Side-chain recognition between a minibinder and a Curtobacterium GNAT family protein

The target is a GNAT family protein from an unclassified Curtobacterium. Its site consists mainly of a proline-containing loop and the helix that follows, a largely nonpolar surface bordered by charged residues.

The target sequence, which may be one domain of the protein: MSAPRWGRLPGGLRDLTAADGVAIAAAYRDDEICRWLPVPRGLPPEAYGAWADEAAALRASGDGLRLAIEWAGGLAGSIEVRRVDRRARSCELSYWSVPGRRRTGGTAAAVRTLADHLVTSAEFRRVELRIAPGNAASLALARRAGFVPEGTLRRAGFLGDGSVVDLTVWSRTDRDVGR

The starting minibinder, 75 residues long: MREVKVYIYENSDGDLWAVVGDMFIKLENIDFPLNNPSTIEDLEKALKKAEEKGDEEAVRGLKEAIEYARELERR

Predicted structure:
């Protein structure tokens, strides 16, 4: 078993691998994903595969996670854990769903499951989402996943087109989950 | 010390990108050959060539890729 820092990942979540490159390439052609996330478009699948294949090393370093959301043996989306603060024991999640899997509730369930795992088994105190106010789908997801809004960071974010935006801050903490 | 490999890909707009560990770094439209994968030394040679050509966009991208690759070696 890998290091106790992350614990055992919940079912349905796994590291991205090179095999995910085709699905990531397809997802990163989607205008909605690329509007909200500053990801490179138009690379060949093997470029995304090479990038995805670093997920295991990222987890081993303790600096973050880059996970596939797996449903019925396929890639339904992804969750990244970033902005890991080991002293504060806090981190941020970022996520996307493949086109056609949006509005099924699966990404919200995966985000909630991972957040709850982080604040129980992985010894984090706080998990954040930072969401542009115009991203109605992500705001709805935060509410469904049981995150609490805390305010707005002014001019704290960049959209896919490079524009600077405010980010709303949402949290789920160890106090939100029974032990 | 680990040897860091940098993989070079071209996107649909014709721009080159470096995959350096867990990062995508834009190299722009470099008009001379690069090894693929590249070592840090290969990128340093490319940086000198970009500087000689006055290609400021390539210089910025190559410096960023080298800096991050060196950071990965220190981990």
């Amino acid at each position: 078993m890998s290091a106790p820092r992350w614990g055992r990942l919940p079912g349905g979540l796994r590291d991205l691998t090179a095999a995910d490159g085709v699905a990531i390439a397809a997802a990163y052609r989607d205008d909605e994903i690329c509007r909200w996330l500053p990801v490179p478009r138009g690379l060949p699948p093997e470029a995304y595969g090479a990038w995805a294949d670093e997920a295991a090393a990222l987890r081993a370093s303790g600096d973050g996670l880059r996970l596939a959301i797996e449903w019925a043996g396929g890639l339904a989306g992804s969750i990244e854990v970033r902005r890991v603060d080991r002293r504060a024991r806090s981190c941020e999640l970022s996520y996307w769903s493949v086109p056609g899997r949006r509005r099924t509730g699966g990404t919200a369930a995966a985000v909630r499951t991972l957040a709850d795992h982080l604040v129980t088994s992985a010894e984090f105190r706080r998990v954040e989402l930072r969401i542009a106010p115009g991203n109605a789908a992500s705001l709805a997801l935060a509410r469904r996943a049981g995150f609490v809004p805390e305010g707005t960071l002014r001019r704290a974010g960049f959209l896919g087109d490079g524009s600077v935006v405010d980010l709303t801050v949402w949290s789920r903490t160890d106090r939100d989950v029974g032990r | 010390m680990r040897e860091v490999k940098v993989y070079i890909y071209e996107n649909s707009d014709g721009d080159l990108w470096a995959v350096v560990g867990d990062m995508f770094i834009k190299l722009e439209n470099i008009d001379f050959p690069l090894n693929n994968p590249s070592t840090i030394e290969d990128l340093e040679k490319a940086l000198k060539k970009a500087e000689e050509k006055g290609d400021e966009e390539a210089v910025r991208g190559l410096k960023e890729a080298i800096e991050y690759a060196r950071e990965l070696e220190r981990r």

All structures and binding effects described here come from computation, not measurement.

The binder meets the site with three strands. On the first, Y9 lies against target P44, E46 and A47, and N11 against G42 and L43. On the second, W17 covers target P40 and L43, and V19 meets A50 and W51. On the third, F24 spans the target's loop and helix. Binder loop residues S12 and D22 add hydrogen bonds, and R75 pairs with target D63. Each mutant is compared with the template, the best design up to that point, and all changes are in the binder.

For V19→L, the predicted effect on binding is an increase. Leucine touches the same target residues as valine, A50 and W51, while binder F24 gains a contact with target A47. The longer side chain probably fills the space against the helix more completely. This mutant becomes the template.

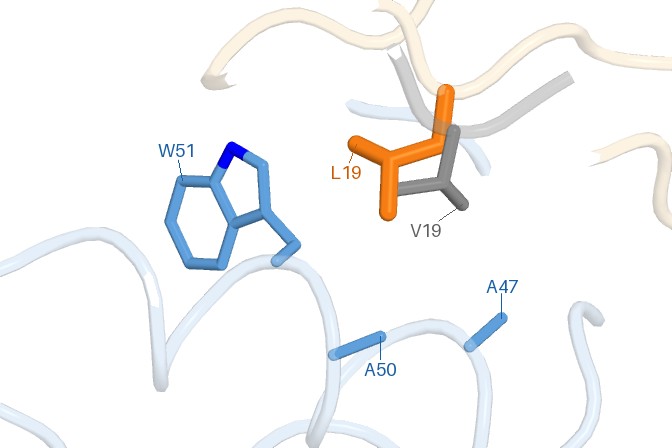
V19→L beside target A47, A50 and W51, with the old side chain gray, the new one orange and the target's residues blue. In every panel, a dashed line is a polar contact in that particular model; the text follows the consensus of the predictions, so the two can differ.

Given L19→A, binding is expected to be greatly diminished. The binder can no longer be placed reliably on the target. A lone methyl group presumably cannot cover target A50 and W51 as leucine does, and the template keeps L19.

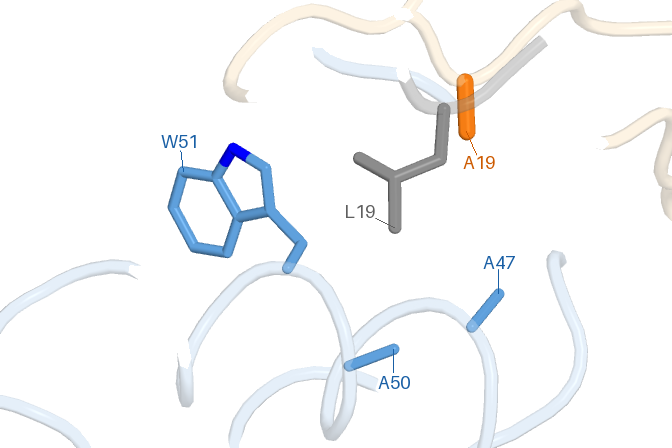
L19→A with target A47, A50 and W51.

After Y7→R and S12→D, modelled binding improves greatly. Aspartate keeps serine's backbone-to-backbone hydrogen bond with target G42, packs against that glycine and adds a salt bridge to target R29. Position 7, on the first strand, makes no consistent contact as either residue. The new charge pair is the likelier explanation, although this mutant does not separate the changes. Both enter the template.

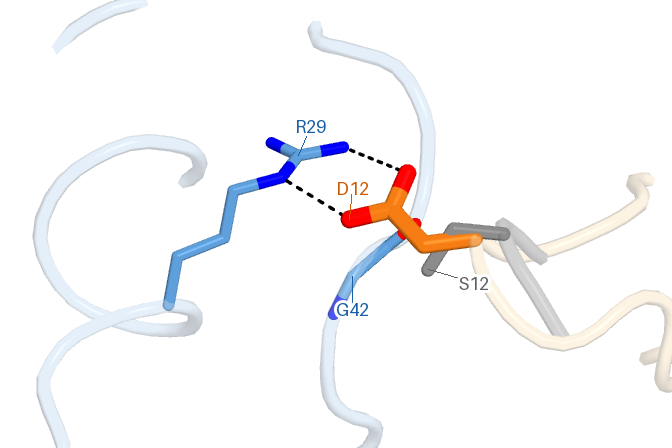
S12→D with target R29 and G42.

With Y9→F and L19→V, the predicted affinity falls. Phenylalanine retains tyrosine's contacts with target P44 and A47 and adds E46, while valine touches target A47 as well as A50 and W51. Touching more residues need not mean fitting better. The result agrees with the earlier preference for leucine, though the missing hydroxyl may also matter. Neither change is kept.

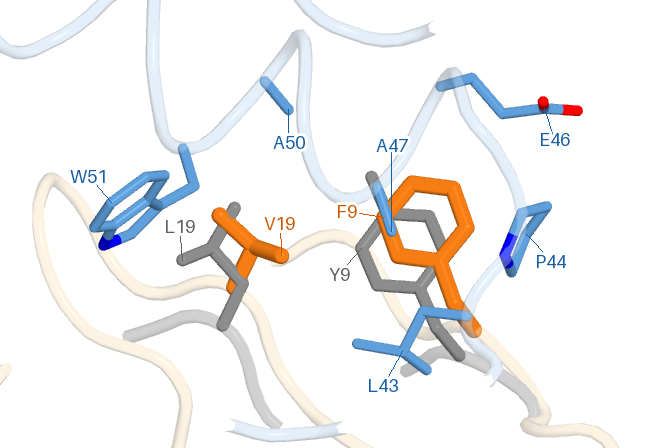
Y9→F and L19→V with target P44, E46, A47, A50 and W51.

The computed effect of Y9→H with L19→P is a large decrease in binding. No dependable arrangement replaces the packing of tyrosine on target P44 and A47 and of leucine on A50 and W51. Proline lacks the amide hydrogen used in strand pairing and may distort the sheet, while histidine offers a smaller, more polar ring. The template stands.

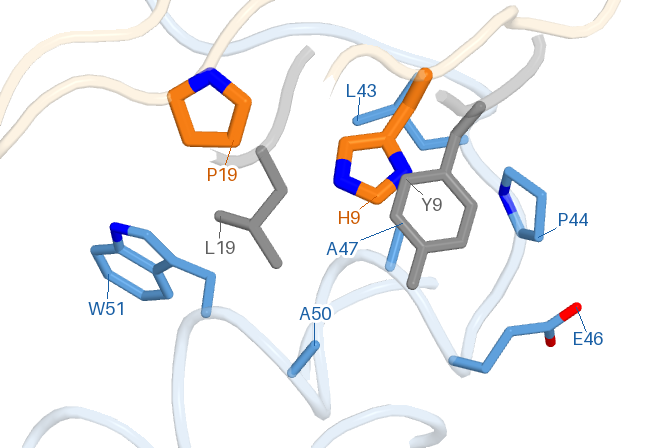
Y9→H and L19→P with target P44, A47, A50 and W51.

Given D12→S and W17→Y, weaker binding is expected. Serine holds the backbone bond to target G42 but gives up the packing there and the salt bridge to R29. Tyrosine still meets target P40 and L43, with a smaller ring than tryptophan, and binder Y9 loses touch with target P44. Lost charge pairing and reduced cover could both contribute, and the mutant is set aside.

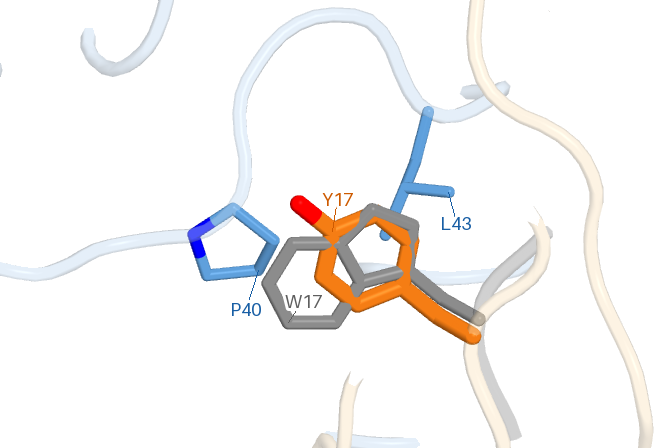
W17→Y with target P40 and L43.

Binding after D12→E and L19→V is predicted to deteriorate sharply. Glutamate reproduces aspartate's interactions with target R29 and G42, and valine still meets A50 and W51, but binder F24 loses target A47. So small a difference in contacts does not explain the size of the drop. A more flexible acid may compound the poorer fit of valine. The template retains D12 and L19.

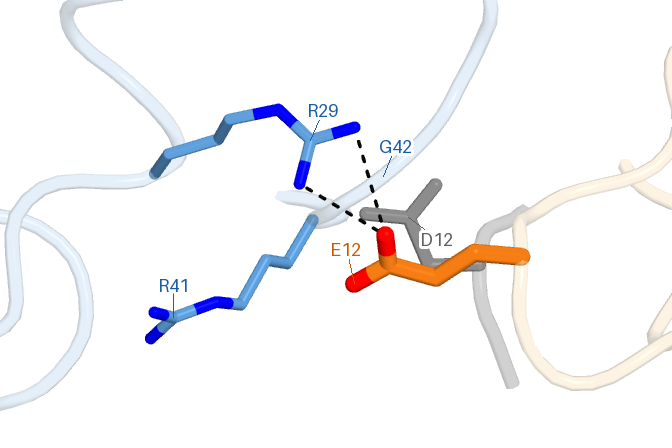
D12→E with target R29, R41 and G42.

With E10→Q and L19→Q, the computed affinity falls steeply, and no convincing complex emerges. In the template, E10 only grazes target G42, L43 and P44, whereas L19 rests on A50 and W51. Placing a polar amide on that nonpolar patch is the more plausible cost, though it is not tested alone. Both changes are dropped.

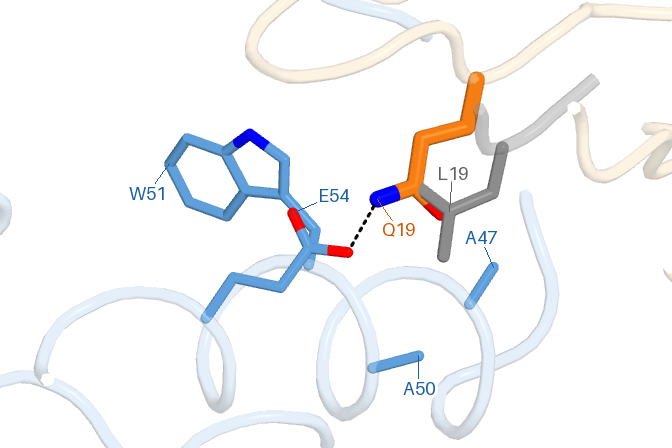
L19→Q with target A47, A50, W51 and E54.

For W17→I with F24→I, the prediction is a large decrease in binding. The binder's position becomes uncertain. In the template both rings cover target P40 and L43, and F24 also reaches A47, Y48 and W51. Isoleucine is nonpolar too, so the result suggests that size and shape matter at one or both positions. The rings stay.

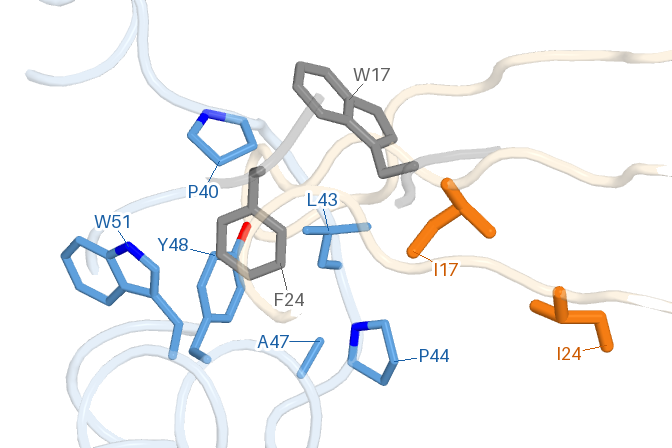
W17→I and F24→I, laid onto the template's pose, with target P40, L43, A47, Y48 and W51.

Given N11→D and D22→T, the expected binding is much diminished, with no well-defined mode of docking. In the template, N11 hydrogen-bonds to the backbone of target R41 and packs against G42 and L43, while D22 makes backbone hydrogen bonds to target W51 and R66. Aspartate lacks asparagine's hydrogen-bond donor, and branched threonine may reshape the binder's loop. Either could be responsible, and neither is carried forward.

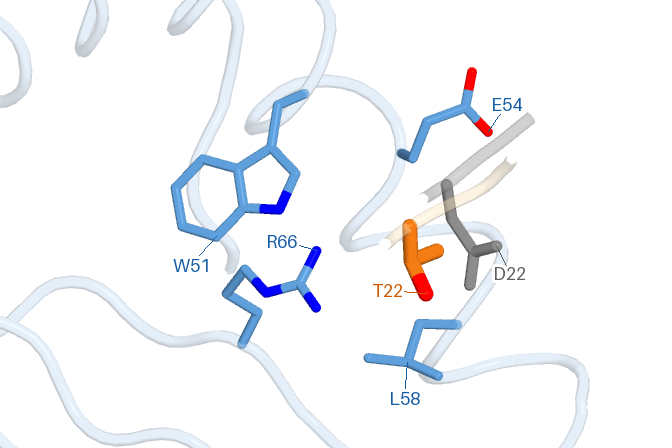
D22→T with target W51, E54, L58 and R66.

After W17→R, modelled binding deteriorates. Arginine still lies against target P40 and L43, so the contact partners alone do not account for the loss. A flexible, charged chain probably covers these nonpolar residues less well than a broad indole ring. W17 remains in the template.

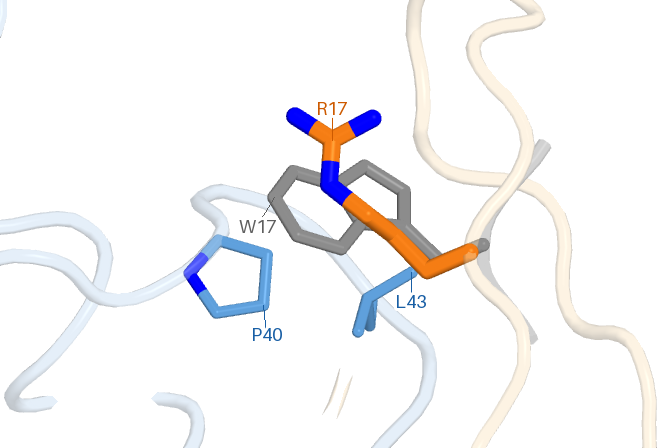
W17→R with target P40 and L43.

With L19→I and D22→E, the predicted affinity drops sharply. Isoleucine keeps target W51 but loses A50. Position 22 gives up its hydrogen bonds and merely brushes target W51, R66, E80 and R82. The binder appears to shift: its R7 now reaches target A50 and pairs with E54, and its G21 makes a backbone bond to target W51, while its Y9 and F24 lose target P44 and A47, respectively. The new contacts apparently do not repay the lost ones, and the template is unchanged.

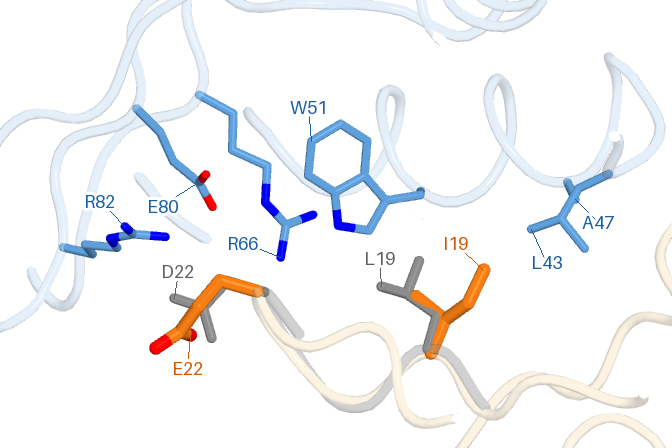
L19→I and D22→E, with the old binder laid onto the new pose, near target A47, W51, R66, E80 and R82.

The computed effect of E10→R with E28→G is an increase in binding. Arginine, like glutamate before it, only skims target G42, L43 and P44, and position 28, on the third strand, has no lasting contact before or after. The contacts do not explain the gain, although removing two acids and adding a base could alter longer-range electrostatics. Both changes pass into the template.

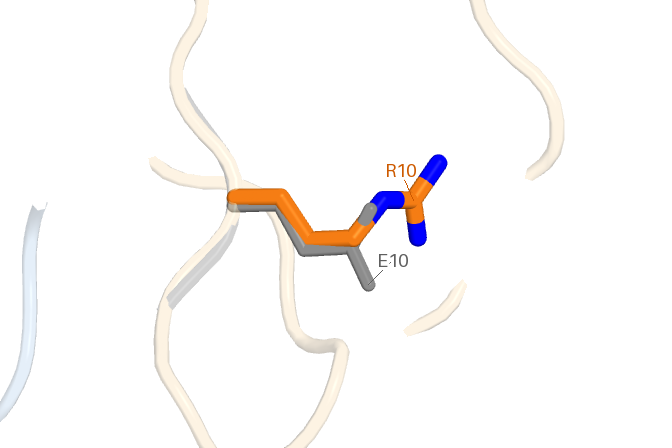
E10→R, with no target residue near enough to be drawn.

Given L19→V alone on this template, binding is expected to be far weaker. Valine still touches target A50 and W51, but binder F24 loses target A47 and binder D22 loses its packing against target E54. A salt bridge between binder R75 and target D63 appears without making up the difference. Leucine seems to help seat its neighbours as well as itself, and it is retained.

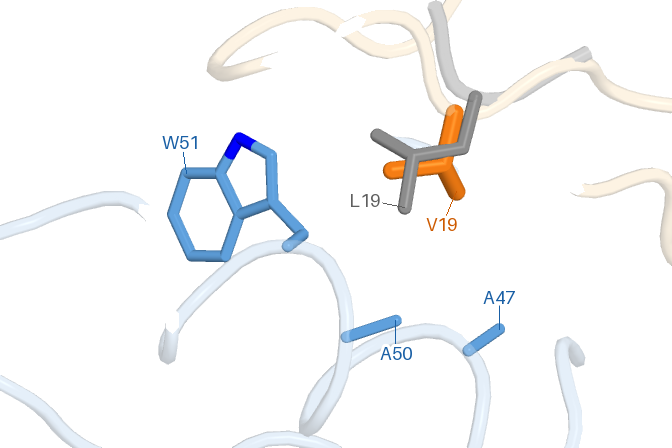
L19→V with target A47, A50 and W51.

Binding after N11→W and G21→K is predicted to deteriorate severely, and the complex cannot be modelled with confidence. Tryptophan may be too bulky where asparagine fits against target R41, G42 and L43. Binder G21 has only a glancing contact with target E54, but its loop may depend on the backbone freedom of glycine. Neither change is adopted.

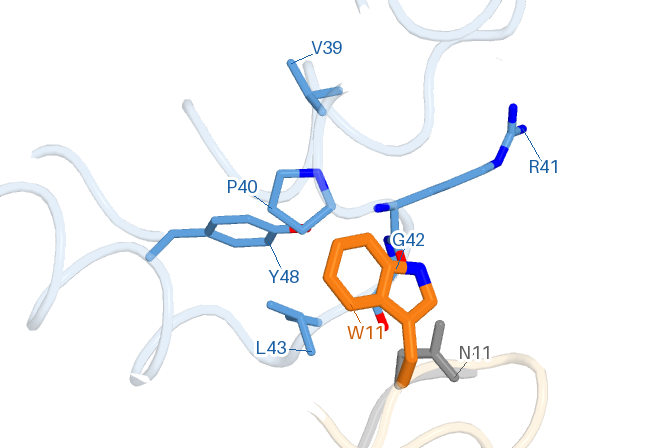
N11→W, laid onto the template's pose, with target V39, P40, R41, G42, L43 and Y48.

With F24→M, the modelled affinity falls. Methionine preserves the contacts with target P40, L43, A47 and W51 but misses Y48, and binder D22 no longer rests against target E54. A flexible nonpolar chain seems only a partial substitute for a ring among the target's aromatic residues. The template keeps F24.

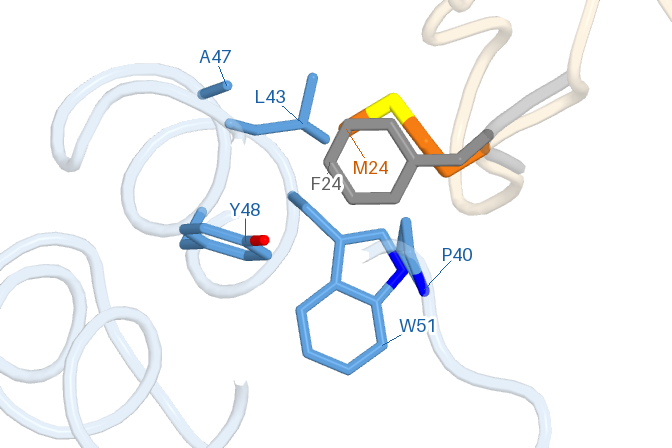
F24→M with target P40, L43, A47, Y48 and W51.

For N11→D alone, the prediction is a decrease in binding. The hydrogen bond to the backbone of target R41 and the packing against G42 and L43 give way to faint contacts with P40, R41 and L43. Since the two side chains are nearly the same size, the likely cause is the replacement of a neutral donor by a charged acceptor. The heavier loss when D22→T accompanies this change hints that threonine carries its own cost, although the templates differ. N11 stays.

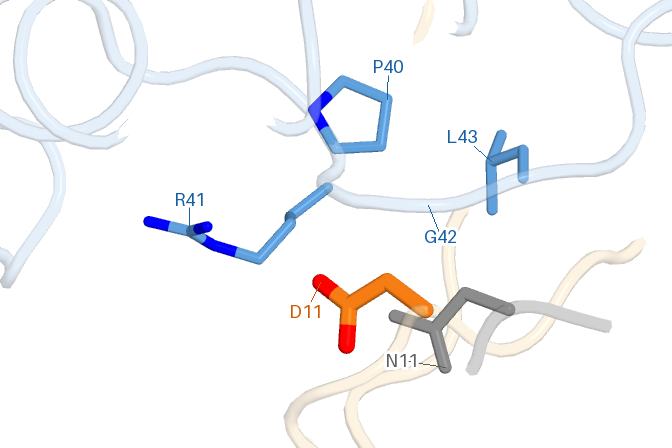
N11→D with target P40, R41, G42 and L43.

Given G21→E and F24→K, binding is expected to be greatly diminished. No trustworthy placement of the binder results. Lysine would bring a charge among target P40, L43, A47, Y48 and W51, where phenylalanine sits, and glutamate would put an acid near target E54 while removing a loop glycine. Both are plausible penalties, and the template stands.

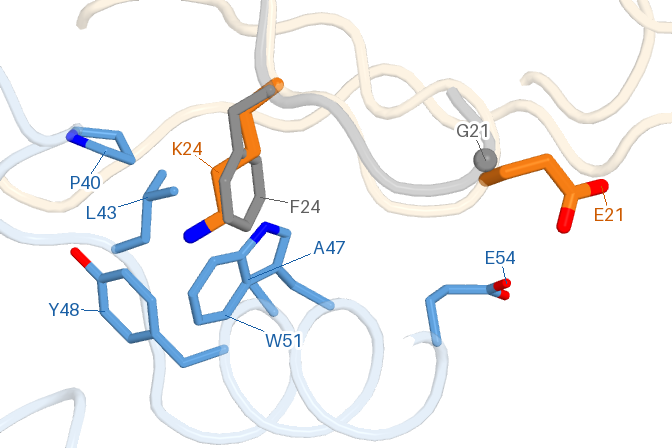
G21→E and F24→K, laid onto the template's pose, with target P40, L43, A47, Y48, W51 and E54.

The best design overall carries Y7→R, E10→R, S12→D, V19→L and E28→G. It is predicted to bind far better than the starting design, and its interface is modelled with confidence.

Its sequence: MREVKVRIYRNDDGDLWALVGDMFIKLGNIDFPLNNPSTIEDLEKALKKAEEKGDEEAVRGLKEAIEYARELERR

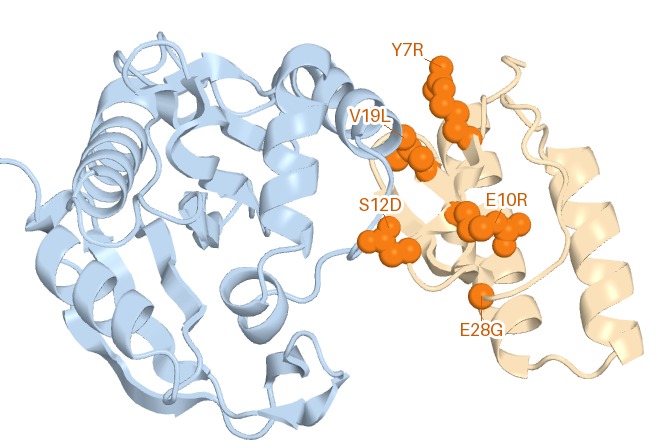
The whole final complex, with the target pale blue, the binder pale orange and the side chains that differ from the start as orange spheres.

Against this target, the predictions favor a closely fitted nonpolar centre. Leucine at binder position 19 covers target A50 and W51, phenylalanine at 24 bridges the target's loop and helix, and tryptophan at 17 covers target P40 and L43. Single changes support each of these choices. Tyrosine at 9 extends the surface over target P44, E46 and A47, though it is varied only alongside other changes.

At the rim, the predictions favor asparagine at binder position 11 for its bond to the backbone of target R41. With less certainty, because the evidence comes from paired changes, they favor aspartate at 12 facing target R29 and G42, and a binder loop that keeps G21 and D22 beside target W51, E54 and R66. Binder R7, R10 and G28 accompany predicted gains without a clear role in contact. The predictions count against a smaller side chain at 19, the loss of the ring at 17 or 24, and an acid at 11. The paired changes also suggest avoiding bulk at 11, proline or a polar residue at 19, and a charge at 24.